# Mutating a nanobody against a CdiI immunity protein

The target was a CdiI immunity protein domain-containing protein from Streptomycetaceae.

Target sequence: MTPAYSSLTRALADALVDVAWFIDGADDEQMDPDDAVKALEGIGATLGRLSHDQRSELLGVLGAMAEAEGDAVRREFLSAFPGTSDFSMSDRLSREVQRQT

Starting nanobody, numbered sequentially rather than by an antibody scheme: QVQLQESGGGLVQAGGSLRLSCAASGYTSDILLMAWYRQAPGKEREFVAAITRTGSTEYADSVKGRFTISRDNAKNTVYLQMNSLKPEDTAVYYCAAGLRLLGPIEDYWGQGTQVTVSS

All structures and effects on binding below are a prediction model's presumably sensible estimates, not measurements.

Trial 1. The variant of the binder with tryptophan in place of Glu58 and tyrosine in place of Arg100 was predicted to lose much of its affinity. In the starting design, the first template, Glu58 of CDR2 hydrogen-bonded to target Ser88 and Ser90, while Arg100 of CDR3 formed a salt bridge with target Asp24. The variant had no reliable pose, but bulky aromatics plausibly served these polar partners poorly.

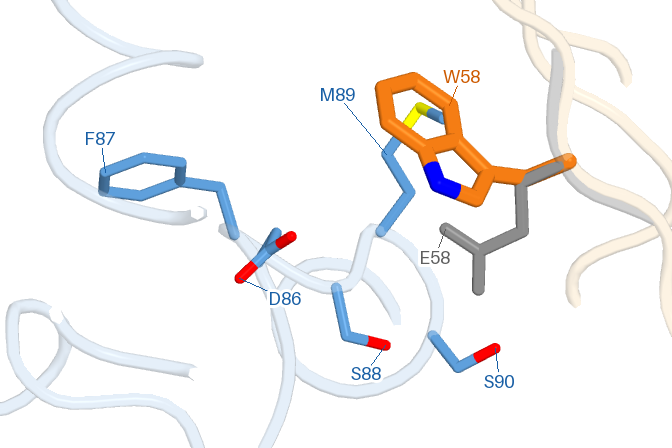
Tryptophan (orange) in place of Glu58 (gray), overlaid on the template's pose, with target Ser88, Met89 and Ser90 (blue). Only one of the repeated predictions is pictured each time, with dashes for its possible hydrogen bonds; a bond that most other predictions lack is treated as absent in the text.

Trial 2. Tryptophan in place of Leu32 and glutamine in place of Leu33 were flagged for a large predicted affinity loss. In CDR1, Leu32 had rested against target Pro33 and Val37, while Leu33 only grazed target Met89 and Arg92. The new contacts were uncertain, so either extra bulk or added polarity could have been responsible.

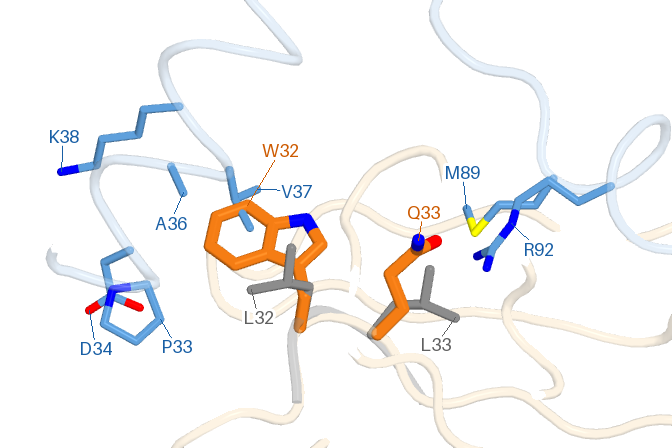
Tryptophan in place of Leu32 and glutamine in place of Leu33, overlaid on the template's pose, with target Pro33, Val37 and Met89.

Trial 3. With arginine in place of Thr52 and valine in place of Thr54, predicted affinity fell far below the template's. Thr52 had lain at the edge of target Val37 and Glu41, while Thr54 touched target Val37 and Lys38 and hydrogen-bonded to that glutamate. No dependable complex emerged, and this trial alone could not separate the two CDR2 mutations.

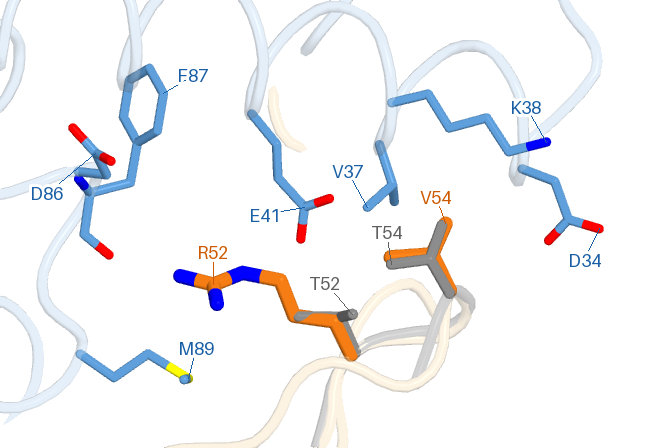
Arginine in place of Thr52 and valine in place of Thr54, overlaid on the template's pose, with target Val37, Lys38 and Glu41.

Trial 4. Carrying asparagine in place of the binder's Leu101, the modelled complex appeared far less stable than the template's. This CDR3 leucine had nestled against target Val37 and Leu40, its backbone bonding to target Asp24. The asparagine could not be placed reliably, but as a lone mutation it suggested that this patch needed a hydrophobic partner.

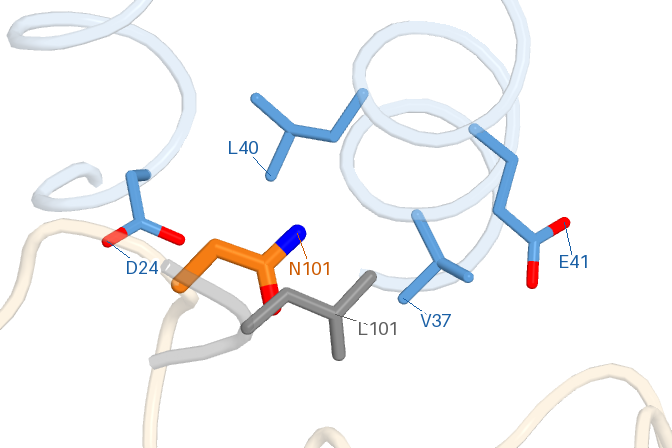
Asparagine in place of Leu101, overlaid on the template's pose, with target Asp24, Val37 and Leu40.

Trial 5. Aspartate in place of Leu33 and glutamine in place of Arg100 yielded a binder expected to grip far less firmly. Its pose was unresolved. Neutral glutamine could not reproduce the salt bridge to target Asp24, and aspartate put a charge where leucine had skimmed target Met89; either might have hurt.

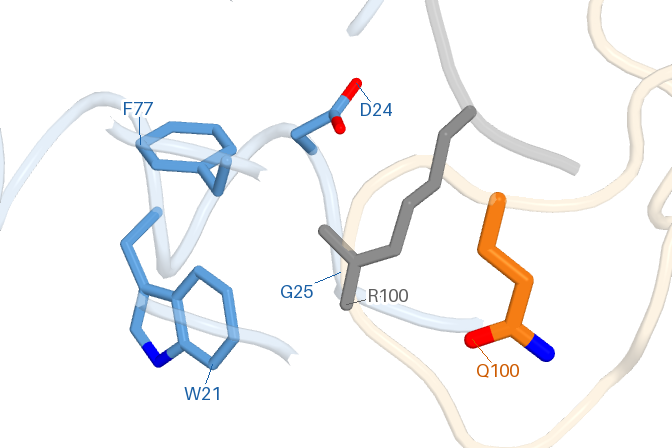
Glutamine in place of Arg100, overlaid on the template's pose, with target Trp21 and Asp24.

Trial 6. The variant with aspartate in place of Glu58 and tyrosine in place of Arg100 lost predicted affinity and lacked a trustworthy pose. The loss was smaller than in trial 1, which differed only at binder position 58. Alongside Tyr100, a small acid therefore seemed to suit the target's serines better than tryptophan did.

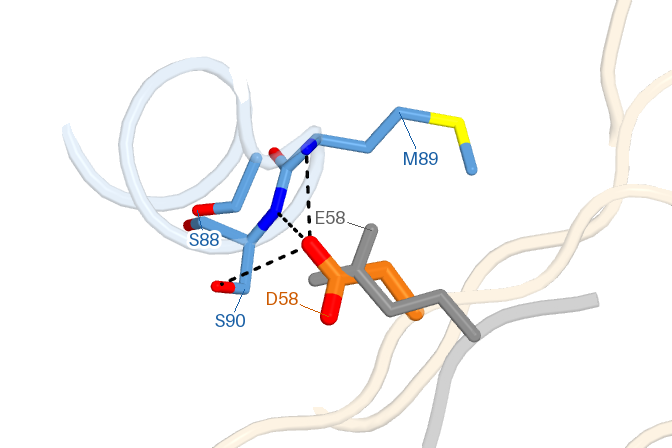
Aspartate in place of Glu58, with target Ser88, Met89 and Ser90.

Trial 7. Histidine in place of Glu106 registered as roughly neutral for predicted affinity. This CDR3 position gave up its salt bridge to target Arg92 and merely brushed target Leu93 and Glu96. Other contacts shifted, with binder Ile105 meeting target Leu93, so the bridge was perhaps dispensable or compensated for. The mutation was not kept.

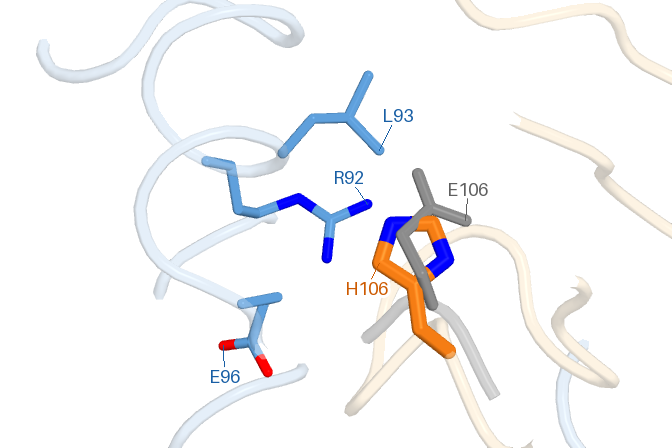
Histidine in place of Glu106, with target Arg92, Leu93 and Glu96.

Trial 8. With histidine in place of Arg53 and aspartate in place of Glu58, computed affinity diminished versus the template. Arg53 of CDR2 had lain across target Pro33 and Val37 and formed a salt bridge with target Asp34. Both replacements were shorter and may have missed their partners, although the pose was too uncertain to tell.

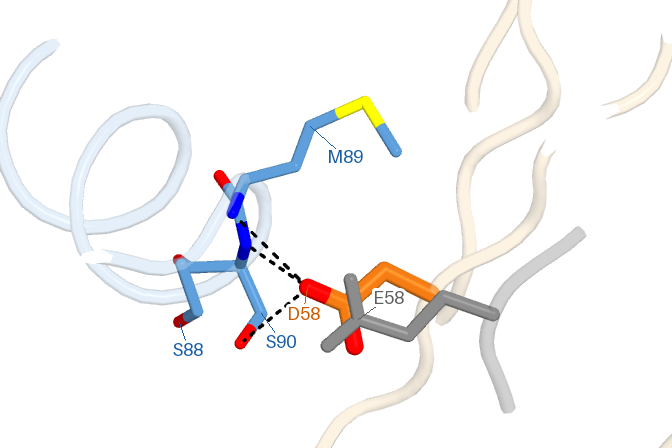
Aspartate in place of Glu58, with target Ser88, Met89 and Ser90.

Trial 9. With alanine in place of Thr54 and phenylalanine in place of Leu102 in the binder, the predicted complex appeared less stable. Leu102 of CDR3 had sat among target Phe77, Phe81 and Phe87. No firm pose showed whether the ring crowded that cluster or alanine left too little contact with target Val37 and Lys38.

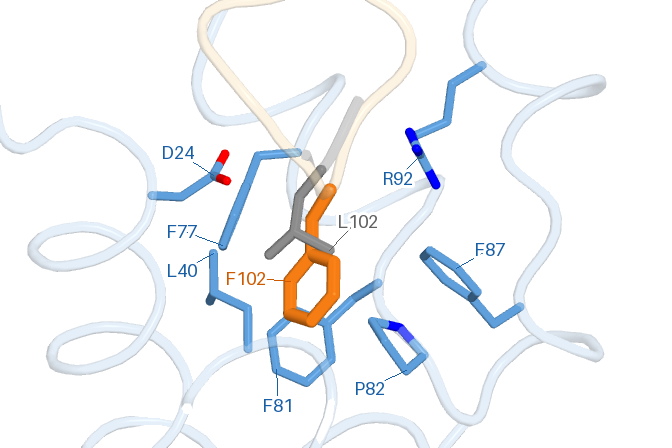
Phenylalanine in place of Leu102, with target Phe77, Phe81 and Phe87.

Trial 10. Proline in place of Asp30 and arginine in place of Glu58 gave a binder predicted to hold the target much less firmly. Asp30 of CDR1 had touched target Asp27 and bonded to the backbone of target Asp28. With no credible pose, a constrained loop and the charge reversal at binder position 58 both remained possible causes.

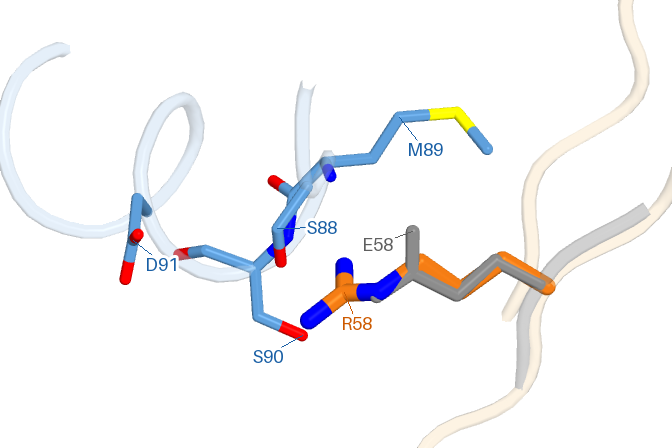
Arginine in place of Glu58, overlaid on the template's pose, with target Ser88, Met89 and Ser90.

Trial 11. The variant with valine in place of Ala50 and tryptophan in place of Leu101 lost a great deal of predicted affinity. Ala50 of CDR2 had contacted target Met89, and Leu101 had covered target Val37 and Leu40. Both replacements were hydrophobic but larger, which suggested crowding, though the new geometry was unsettled.

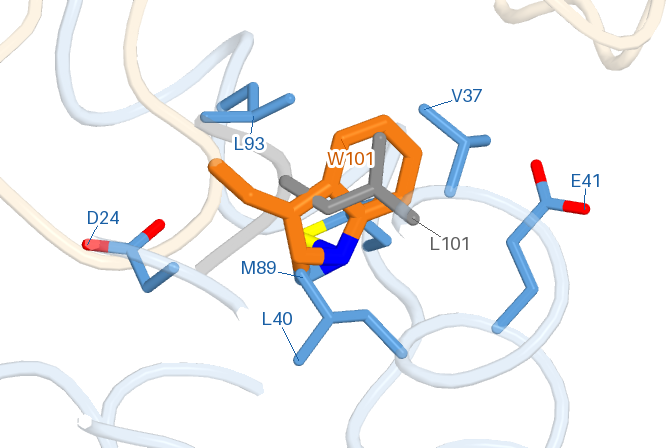
Tryptophan in place of Leu101, with target Val37, Leu40 and Met89.

Trial 12. Arginine in place of Tyr27 and histidine in place of Leu33 signalled little change in predicted affinity. Tyr27 had scarcely reached target Asp28, and arginine found no lasting partner. His33 settled against target Met89, while binder Ala50 lost contact with that methionine, possibly an even exchange. The starting design remained the template.

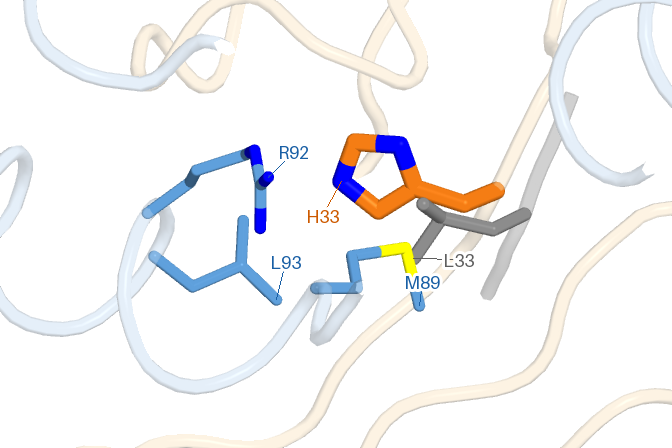
Histidine in place of Leu33, with target Met89, Arg92 and Leu93.

Trial 13. With isoleucine in place of Leu99 and valine in place of Ile105, predicted affinity dropped below the template's. Both CDR3 residues had made only glancing contact, Leu99 with target Asp24 and Ile105 with target Arg92, Glu96 and Arg99. The variant had no clear pose, and the contacts did not explain the loss.

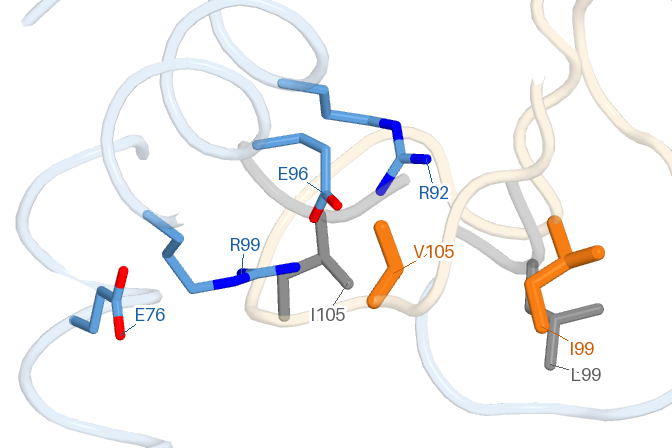
Isoleucine in place of Leu99 and valine in place of Ile105, with target Arg92, Glu96 and Arg99.

Trial 14. Carrying valine in place of the binder's Thr54, the modelled complex appeared more stable, and this variant became the template. Swapping a hydroxyl for a methyl removed the hydrogen bond to target Glu41, but kept contact with target Val37 and Lys38 and added target Asp34. Binder Thr52 also closed onto target Val37. Better packing apparently outweighed the lost bond, which pointed to Arg52 as the likely problem in trial 3.

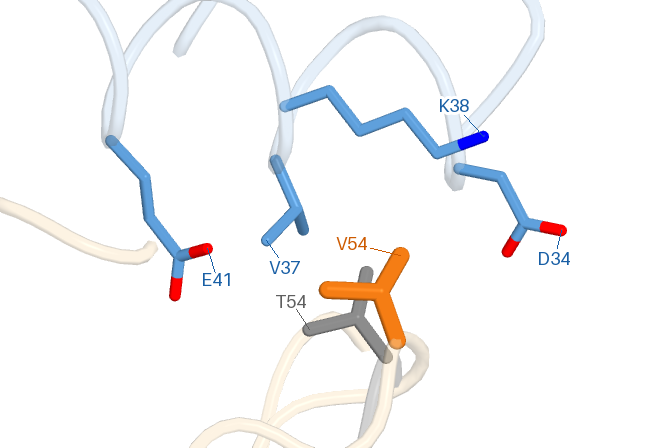
Valine in place of Thr54, with target Asp34, Val37, Lys38 and Glu41.

Trial 15. Tyrosine in place of Gly103 and valine in place of Glu106 yielded a binder predicted to grip far more firmly, and both entered the template. Tyr103 kept glycine's backbone bond to target Asp24 and added packing against target Glu76, Phe77, Ala80 and Arg99. Whereas Glu106 had by then only skimmed target Arg92, Val106 lay against target Glu96 and bonded through its backbone to target Arg99. The added packing probably outweighed losses that included the salt bridge from binder Arg100 to target Asp24, though neither mutation could be credited alone.

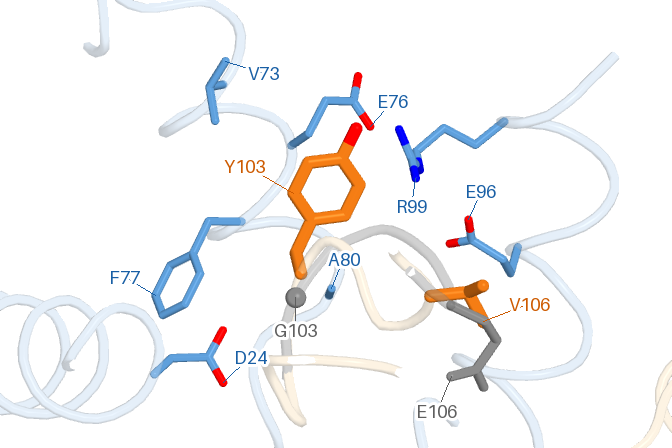
Tyrosine in place of Gly103 and valine in place of Glu106, with target Glu76, Phe77, Glu96 and Arg99.

Trial 16. The variant with proline in place of Arg53 and glutamate in place of Arg100 suffered a large predicted loss of affinity and could not be positioned with confidence. Proline could not pair with target Asp34, and glutamate brought a like charge to the position beside target Asp24. Either could have clashed with the needs of this acidic region.

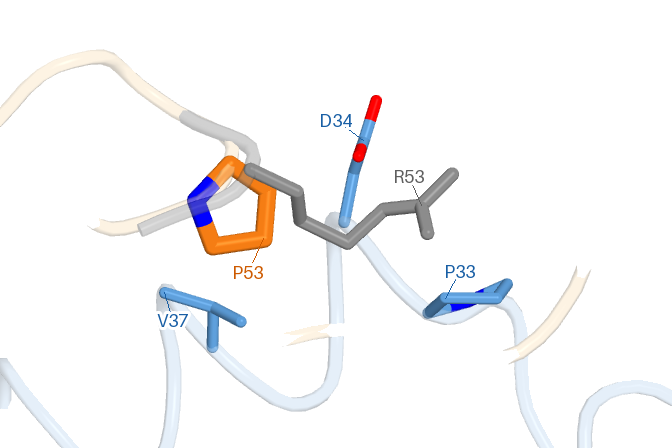
Proline in place of Arg53, overlaid on the template's pose, with target Pro33, Asp34 and Val37.

Trial 17. Lysine in place of Asp30 and aspartate in place of Val54 were flagged for a predicted affinity loss. Lys30 removed a like-charge pairing with target Asp28 and bonded to the backbone of target Ala26. Asp54, however, kept only target Val37 of its packing partners and sat near target Glu41, which lost its bond to binder Ser56. Repulsion there was a plausible cause.

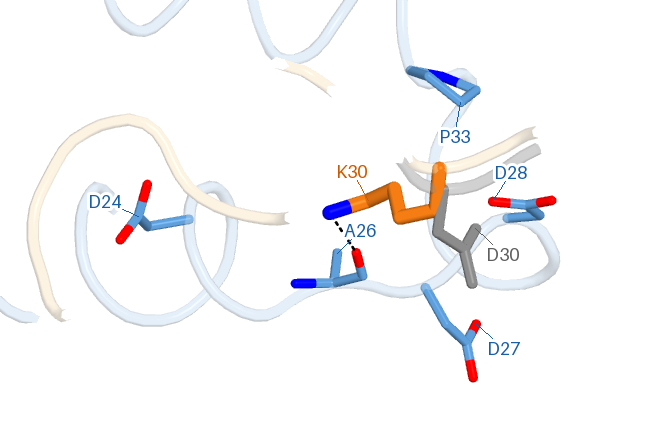
Lysine in place of Asp30, with target Ala26, Asp27 and Asp28.

Trial 18. With lysine in place of Leu99 and isoleucine in place of Leu102, predicted affinity improved, and both joined the template. Ile102 kept contact with target Asp24, Phe77 and Pro82, trading target Leu40 and Arg92 for Ala80 and Phe81, while binder Tyr103 reached target Val73. Lys99, like the leucine, hardly met target Asp24. A better fit at position 102 or longer-range attraction from the lysine could have contributed.

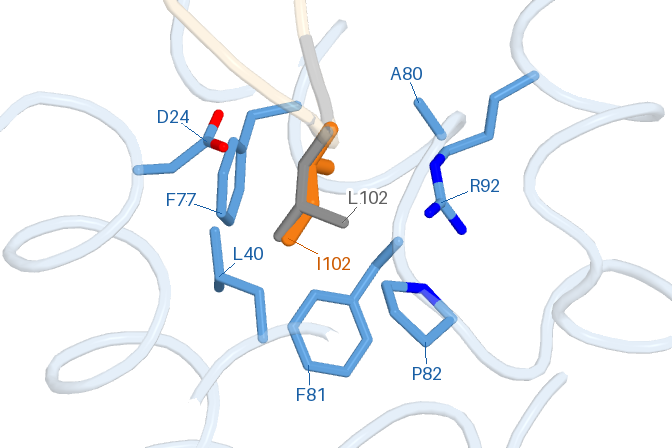
Isoleucine in place of Leu102, with target Phe77, Ala80, Phe81 and Pro82.

Trial 19. With histidine in place of Ser29 and isoleucine in place of Ala50 in the binder, the computed complex appeared less stable, so neither was kept. His29 leaned on target Asp28 and Pro33 but lacked serine's hydrogen bond to that aspartate. Ile50 met target Met89 rather than Leu93, which also lost contact with binder Leu33. These losses may have outweighed new CDR3 contacts.

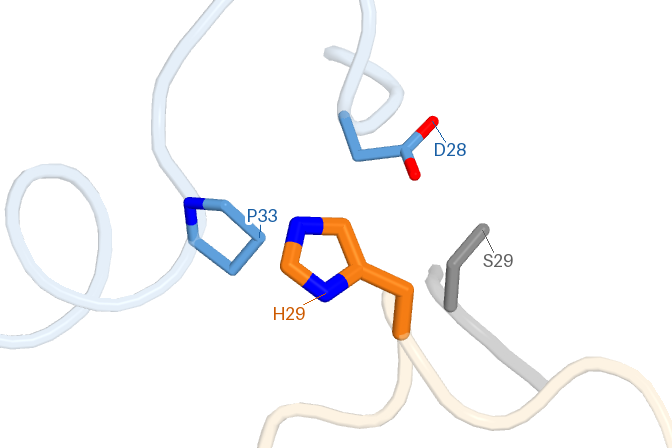
Histidine in place of Ser29, with target Asp28 and Pro33.

The best design overall was that of trial 18, carrying Val54, Lys99, Ile102, Tyr103 and Val106. Its interface was modelled with confidence, and it was predicted to bind far better than the start.

Final sequence: QVQLQESGGGLVQAGGSLRLSCAASGYTSDILLMAWYRQAPGKEREFVAAITRVGSTEYADSVKGRFTISRDNAKNTVYLQMNSLKPEDTAVYYCAAGKRLIYPIVDYWGQGTQVTVSS

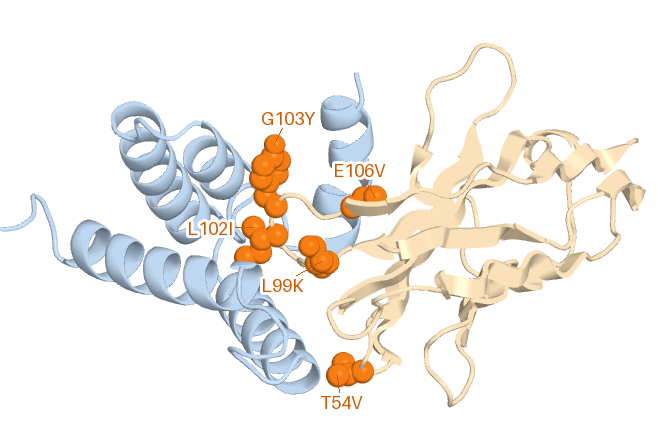
The final complex, with the target pale blue, the binder pale orange and side chains that differ from the start as orange spheres.

Overall, the predictions favored a hydrophobic CDR3 tip, with the backbone of binder residues 101 to 103 bonded to target Asp24. They favored leucine at 101 against target Val37 and Leu40, isoleucine at 102 against target Phe77 and Phe81, tyrosine at 103 near target Glu76 and Arg99, and valine at 106 beside target Glu96. The last three were tested only within paired mutations.

In CDR2, they favored valine at 54 against target Val37 and Lys38, while retaining Arg53 for target Asp34, a small Ala50 by target Leu93, and Glu58 by target Met89 and Ser90. In CDR1, Ser29 bonded to target Asp28 and Leu32 covered target Pro33 and Val37, while framework Tyr37 and Phe47 covered target Leu93.

The predictions argued most directly against a polar residue such as asparagine at binder position 101. Paired mutations also cautioned against replacing Arg53, Glu58 or Arg100, adding bulk at binder positions 32, 50, 52 or 101, and placing acidic side chains beside target Asp24 or Glu41.